Minibinder design against a bacterial pyridoxamine 5'-phosphate oxidase family protein

Target sequence: MLSEAVKNLLNEQLWYIATFSDEPNAVPVGFKMVSDDEKLIVGDVFMETTAKNIQATGKAAVSVCNPATSEGYQIKGSAEYLSEGPVVDMLKKVAAEKFGGALAAKGAVVITPEKVIVTTPGPDNKKEL

Starting binder sequence: SKIPRIFEILLREADDESFEEAKKIVLEELSPEERRELYRIAQKLLKLLEESKGSPGIGNPANLGELASREEMVAATERLIRLLESQ

The two are predicted to dock like this:
């Protein structure tokens, strides 16, 4: 369950996705959205390590932060990689519209949030929401 | 369509080998009409890359991958445009 504040920040800011298999990997992802059922969706255009890690471990975390205010959250959850289906079809449409035919989605990462942790400095820091 | 495949090849790593692979497809597999379409799309992508510098969202193509920088993608796209202009 994602509060309005968390969803607003996820919509406004770049996400940094953390994944692992043998070692940690953390990269920015810009082809991202929050679904109506509060999943974190990332489109795969050029993924490599992130996709392989999720296929191996089924886990991801997203860090999101407003650098001007320091408002921030860490969202941990299960993750799956999809190469087909309605989510992938939707991402293909979004990519076609956004990139004018230059880039296409190859798949999707779908993260189901399990923990939302406040990273904002101050009295709520480290709280699990 | 062959066009998204060409850009994936061109931009994933955006190095010299990637360019030569993309060039081969352009010269060997695209009709003149497809080359004109590729040219128009490449120009739009270059503009998007230049205008989106520092942008955090989907509108910045450099946030789509793990291997190539925005500057490398700009250079590779410019190189493709020059190739297409020479045809």
């Amino acid at each position: 369950m994602l509060s309005e504040a968390v969803k607003n920040l996820l919509n406004e800011q770049l996400w940094y996705i953390a994944t692992f298999s043998d070692e940690p990997n953390a990269v920015p992802v810009g082809f991202k959205m929050v679904s109506d059922d509060e999943k974190l969706i990332v489109g795969d255009v050029f993924m490599e390590t992130t996709a392989k890690n999720i296929q191996a471990t089924g886990k991801a975390a997203v860090s999101v932060c407003n650098p001007a205010t320091s408002e921030g959250y860490q969202i941990k959850g299960s993750a799956e990689y999809l190469s087909e289906g309605p989510v992938v079809d939707m991402l293909k449409k979004v990519a076609a519209e956004k990139f004018g035919g230059a880039l296409a989605a190859k798949g999707a990462v779908v993260i189901t949030p399990e923990k939302v942790i406040v990273t904002t400095p101050g009295p709520d820091n480290k709280k699990e929401l | 369509s062959k066009i998204p495949r060409i850009f994936e090849i061109l931009l994933r790593e955006a190095d010299d080998e990637s360019f030569e692979e993309a060039k081969k497809i352009v010269l060997e597999e695209l009709s003149p009409e497809e080359r004109r379409e590729l040219y128009r799309i490449a120009q739009k992508l270059l503009k998007l890359l230049e205008e989106s510098k520092g942008s955090p969202g989907i509108g910045n193509p450099a946030n789509l991958g793990e291997l190539a920088s925005r500057e490398e993608m700009v250079a590779a796209t410019e190189r493709l445009i020059r190739l297409l202009e020479s045809q």

All structures and binding outcomes here came from computational prediction, not measurement.

Trial 1. With L11V and L64F, the predicted interaction suffered, and the starting design remained the incumbent. Binder L11, in helix 1, had rested on target F46, while loop residue L64 touched target F31, V45, F46 and F99. The variant could not be placed reliably, perhaps because phenylalanine crowded that hydrophobic patch.

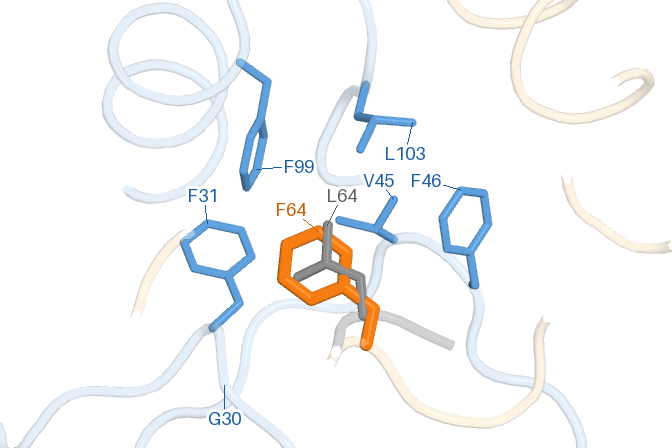
L64F near target F31, V45, F46 and F99, with the old side chain gray, the new one orange and target residues blue. Only one of the repeated predictions is pictured each time, with dashes for its possible hydrogen bonds; the text follows the consensus of the predictions, so the two can differ.

Trial 2. When E8D, L48I and N63Y were made, binding was predicted to be better, and all three were kept. Binder N63 had touched target L14 and hydrogen-bonded to the G30 backbone. Tyrosine lost that bond but covered L14, P28 and V29, a nonpolar surface plausibly suited to a ring. Binder D8 kept the salt bridge to target K106 but left F46, and binder I48, in helix 3, still met target F99.

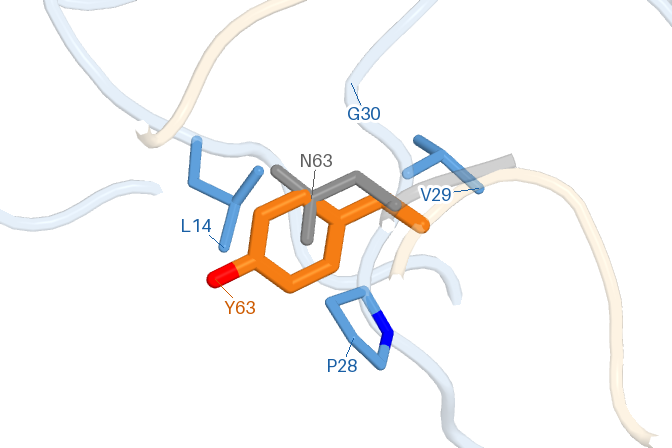
N63Y beside target L14, P28, V29 and G30.

Trial 3. All told, the L11I and L64F variant was predicted to bind more weakly than the incumbent. Again no dependable pose emerged. The shared L64F was the natural suspect, since the leucine had fitted against target V45 and F99, but binder position 11 had changed both times too.

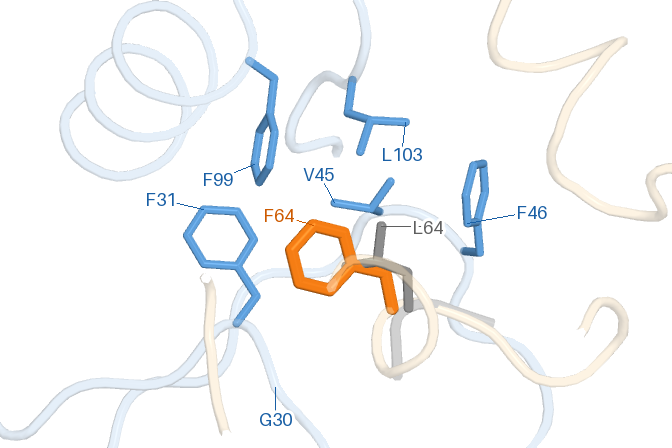
L64F with target F31, V45, F46 and F99.

Trial 4. Summary for D8S and E66D: a predicted setback. Serine removed the binder's salt bridge to target K106. In the binder loop, E66 had hydrogen-bonded to target T49, including its backbone, whereas the shorter aspartate only grazed it. Either polar loss could have mattered.

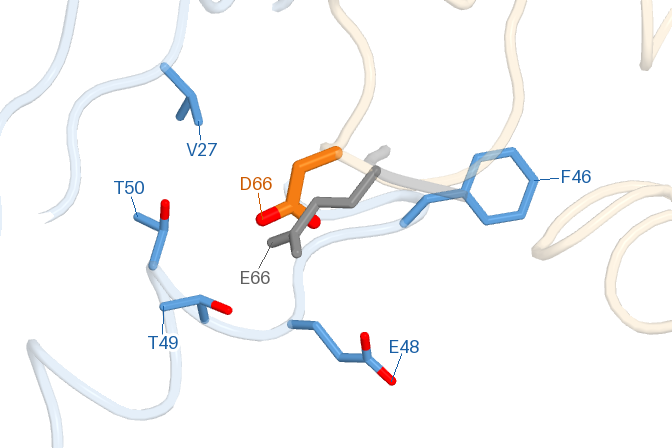
E66D near target E48, T49 and T50.

Trial 5. The I3F, G59V and Y63R variant looked like a worse binder than the incumbent in the model. Binder V59 gained contact with target F31, K98 and F99, while position 3 stayed peripheral. Binder R63 recovered the backbone bond to target G30 but gave up P28 and V29, and binder E66 lost a bond to target T49. Those losses may have outweighed the gains.

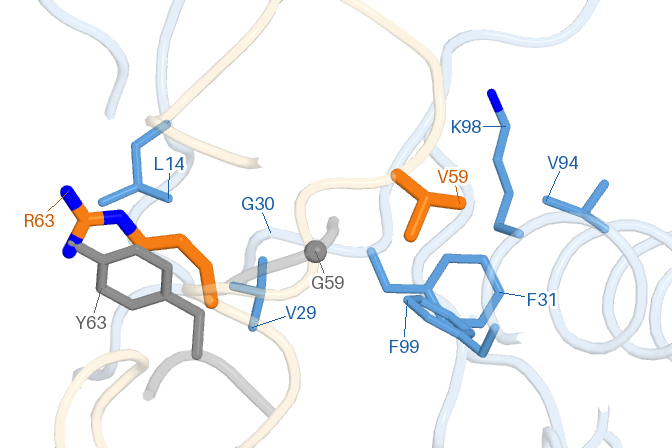
Y63R and G59V with target L14, V29, G30, F31, K98 and F99.

Trial 6. With R12G and I48A, the modelled interaction suffered, and the binder had no reliable placement. Binder R12 had lain against target F46 and paired with E48, and binder I48 had covered target F99. Both changes stripped away contacting atoms, and glycine may also have loosened helix 1.

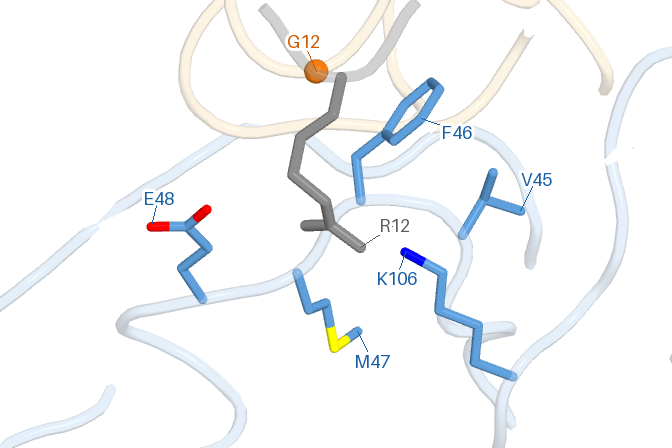
R12G near target F46, E48 and K106.

Trial 7. Once I3W and L67G were made, binding was expected to be better, and this became the incumbent. Binder W3 only brushed target G101 and A102, as isoleucine had, and glycine gave up L67's contact with target E48. Binder E66 gained a backbone hydrogen bond to target F46, and binder P4 settled on target A104. The benefit may therefore have been indirect, perhaps through a more flexible loop.

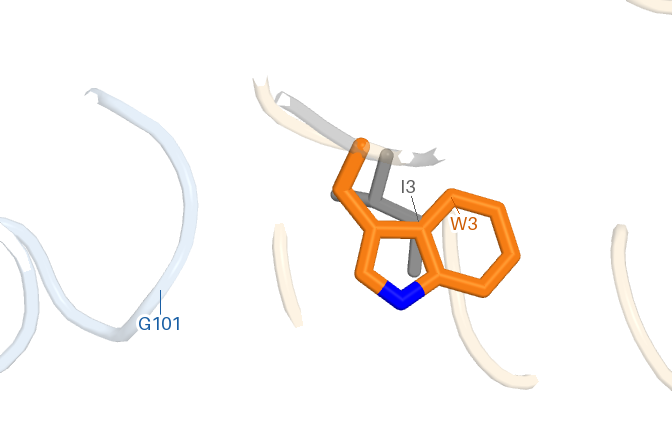
I3W beside target G101.

Trial 8. Overall, the R12P, L64P and M73Q variant was computed to bind more weakly. The pose shifted. Binder P12 still touched target F46, but P64 and Q73, the latter in helix 4, lost steady target contact. Proline has no backbone NH to donate, which could explain the loss of L64's hydrogen bond to target F46.

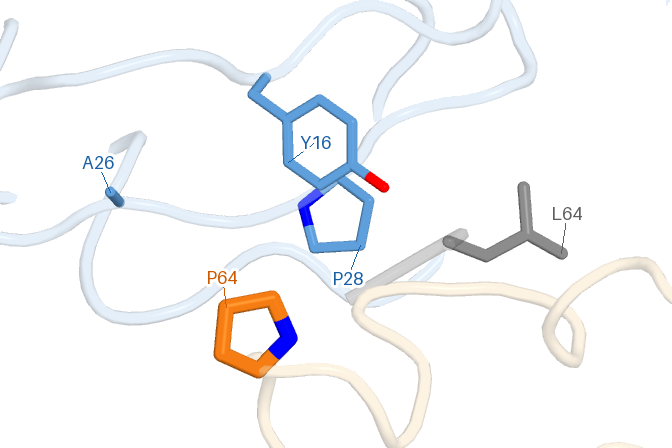
L64P with target Y16, A26 and P28, the old binder laid onto the new pose.

Trial 9. R12N, L45I and G59P amounted to a large predicted setback. Binder N12 kept contact with target F46. In helix 3, I45 retained target A102 but lost F99, which binder P59 now touched. Neighbouring binder I58 lost target F31 and its backbone bond to G30, suggesting that proline had reshaped the loop.

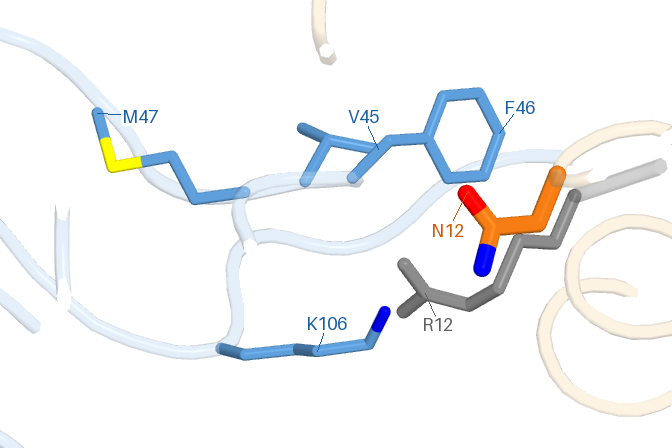
R12N near target V45, F46, M47 and K106.

Trial 10. The L64M and E66W variant looked like a far worse binder than the incumbent in the prediction. Binder M64 preserved the leucine's contacts, but W66 lost the glutamate's hydrogen bonds to target F46 and T49. That made tryptophan the likelier cause, although binder L45 and I58 also slipped off target F99.

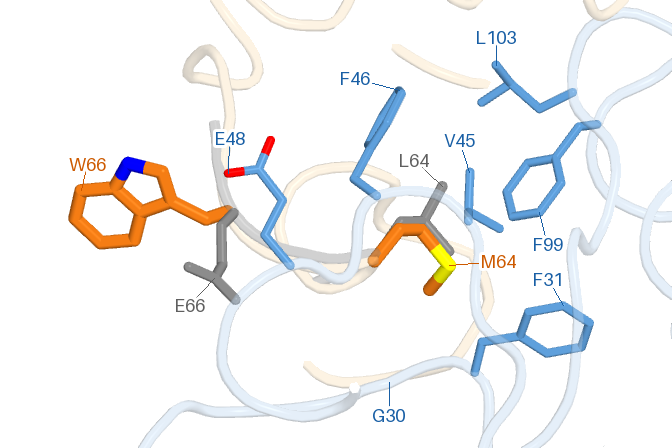
L64M and E66W with target F31, V45, F46, E48 and F99.

Trial 11. Under F7I, P56Y and G59K, the predicted interaction suffered badly, leaving no trustworthy pose. Binder F7 had rested on target A102, while P56 and G59 had made only glancing contacts. Lysine near target K98 might have been repelled, but the cause remained unresolved.

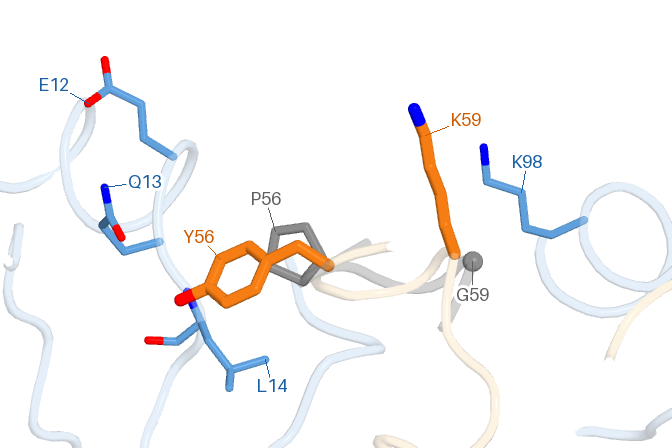
P56Y and G59K near target Q13, L14 and K98.

Trial 12. With L45M and G59T, binding was predicted to be better, and both were carried forward. Binder M45 kept target F99 and A102 and added L103, as might suit a longer, flexible nonpolar chain. Binder T59 pressed against target F99, where glycine had only skimmed K98. Either could have helped.

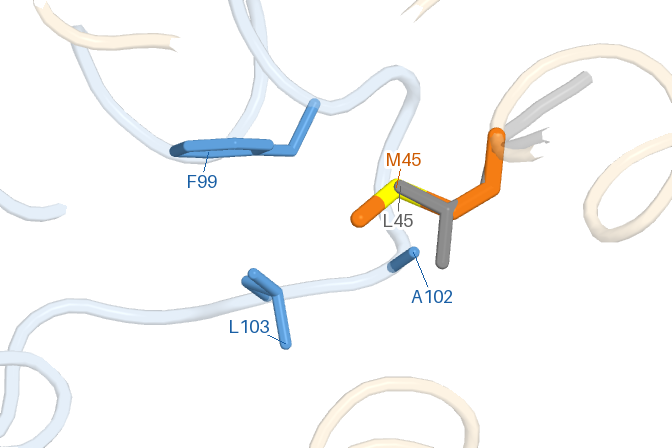
L45M against target F99, A102 and L103.

Trial 13. All told, the L11I, I58A and Y63N variant was expected to bind much more weakly. Binder I11 gained firmer contact with target F46 and L103. However, binder A58 no longer reached target F99, nor did M45, and binder N63 abandoned target P28 and V29. Reduced nonpolar coverage was a plausible cause.

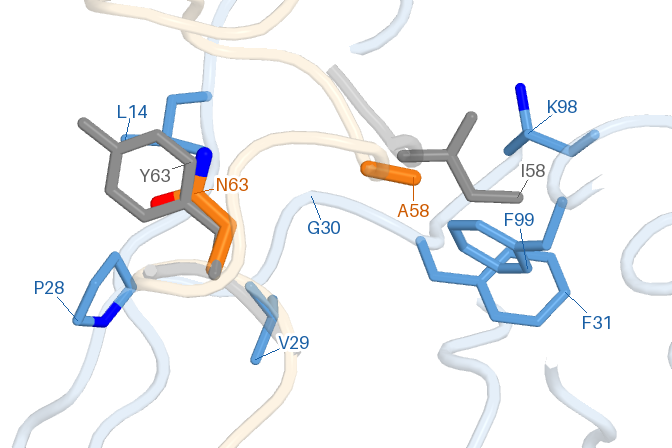
Y63N and I58A with target L14, P28, V29, F31, K98 and F99.

Trial 14. Summary for L64V and E66D: a major predicted setback. Binder V64 touched only target F46, losing F31, V45 and F99. Binder D66 kept a hydrogen bond to target T49, but both positions lost their backbone bonds to F46. The shorter side chains apparently could not hold the loop in place.

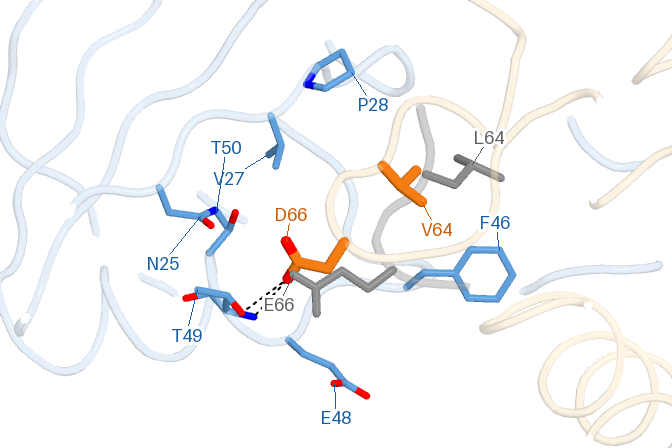
L64V and E66D near target F46, E48, T49 and T50.

Trial 15. In the model, the P4I and T59W variant looked like a much worse binder than the incumbent. Binder I4 kept target A104 but lost A102. Binder W59 spread over target V94, K98 and F99, while binder M45 lost F99 and I58 lost K98. The bulky ring may have displaced its neighbours.

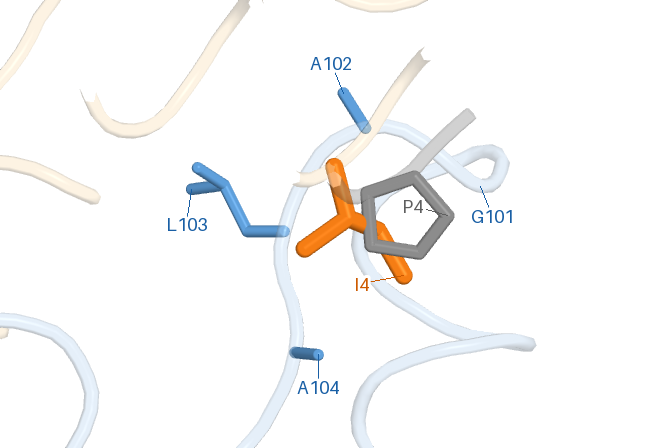
P4I beside target G101, A102, L103 and A104.

Trial 16. With E13K and P56S, the predicted interaction benefited, giving a new incumbent. Binder position 13 had no lasting target contact as either residue, and S56 touched target L14 just as proline had. The contacts did not explain the gain.

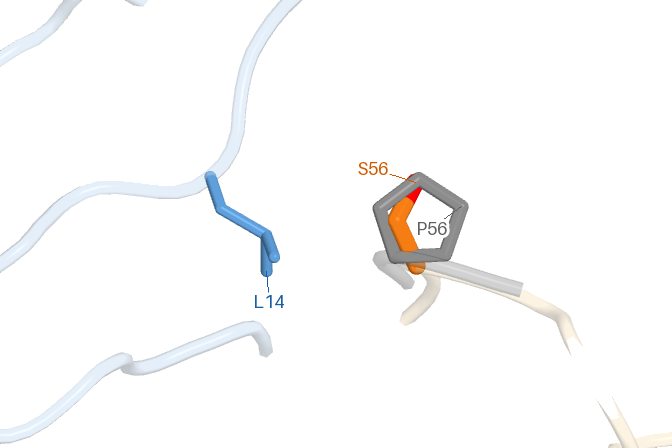
P56S beside target L14.

Trial 17. When P4A and L11P were made, binding was predicted to be far poorer, with no credible pose. Binder P4 had sat on target A104, whereas L11 had only grazed target F46 and L103. Proline at position 11 probably disrupted helix 1, so the damage may have been to the fold.

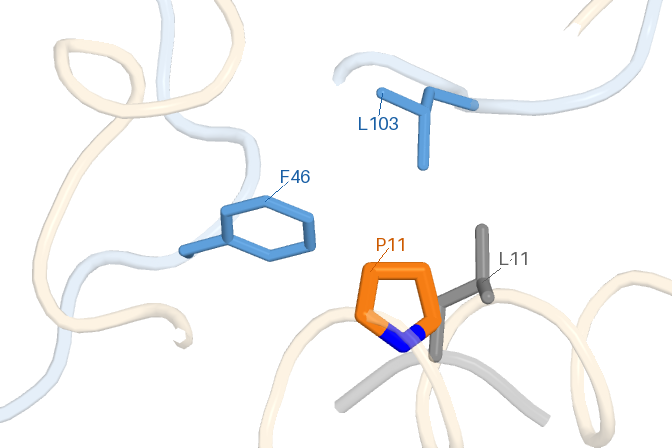
L11P near target F46 and L103.

Trial 18. Taken together, F7V and R12H gave much weaker computed binding. Binder V7 touched target A102 and L103. Binder H12 stayed on target F46 and hydrogen-bonded to E48 and K106, but the arginine's salt bridge to E48 was gone, and binder L64 lost target F31. The new contacts apparently did not compensate.

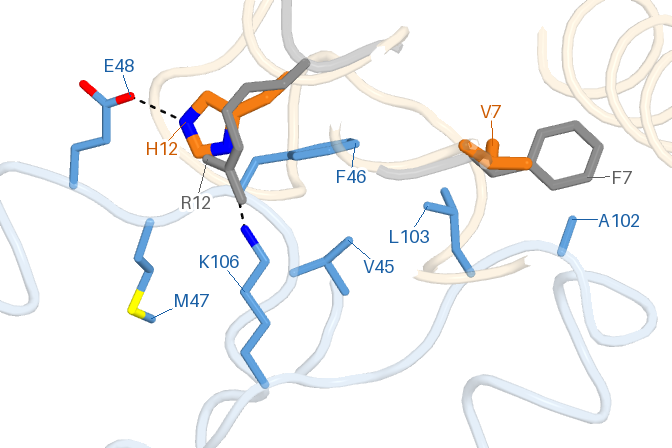
R12H and F7V with target F46, E48, A102, L103 and K106.

The best design came from trial 16 and carried I3W, E8D, E13K, L45M, L48I, P56S, G59T, N63Y and L67G. It had a confidently modelled interface and was predicted to bind far better than the start.

Final binder sequence: SKWPRIFDILLRKADDESFEEAKKIVLEELSPEERRELYRIAQKMLKILEESKGSSGITNPAYLGEGASREEMVAATERLIRLLESQ

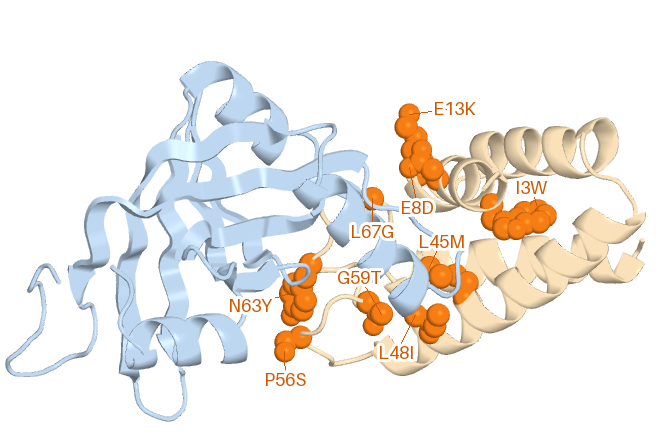
The final complex, with the target pale blue, the binder pale orange and side chains that differ from the start as orange spheres.

Because changes always came in groups, preferences at single positions were inferences. The predictions favored nonpolar coverage of target F31, V45 and F99 by binder L64, with M45, I48, I58 and a modestly sized T59 also surrounding F99. They favored tyrosine at binder 63, spanning target L14, P28 and V29, and glutamate at 66, hydrogen-bonding to target T49. Backbone bonds from binder 63 to target G30, and from 64 and 66 to target F46, secured this loop in the model.

In helix 1, the predictions favored P4 and F7 against target A104 and A102, an acid at 8 for target K106, and arginine at 12 for target F46 and E48. Binder M73 added nonpolar cover on F46. The models disfavored variants that replaced L64 or E66, shrank I58, put a large residue at 59, or introduced proline or glycine within helix 1.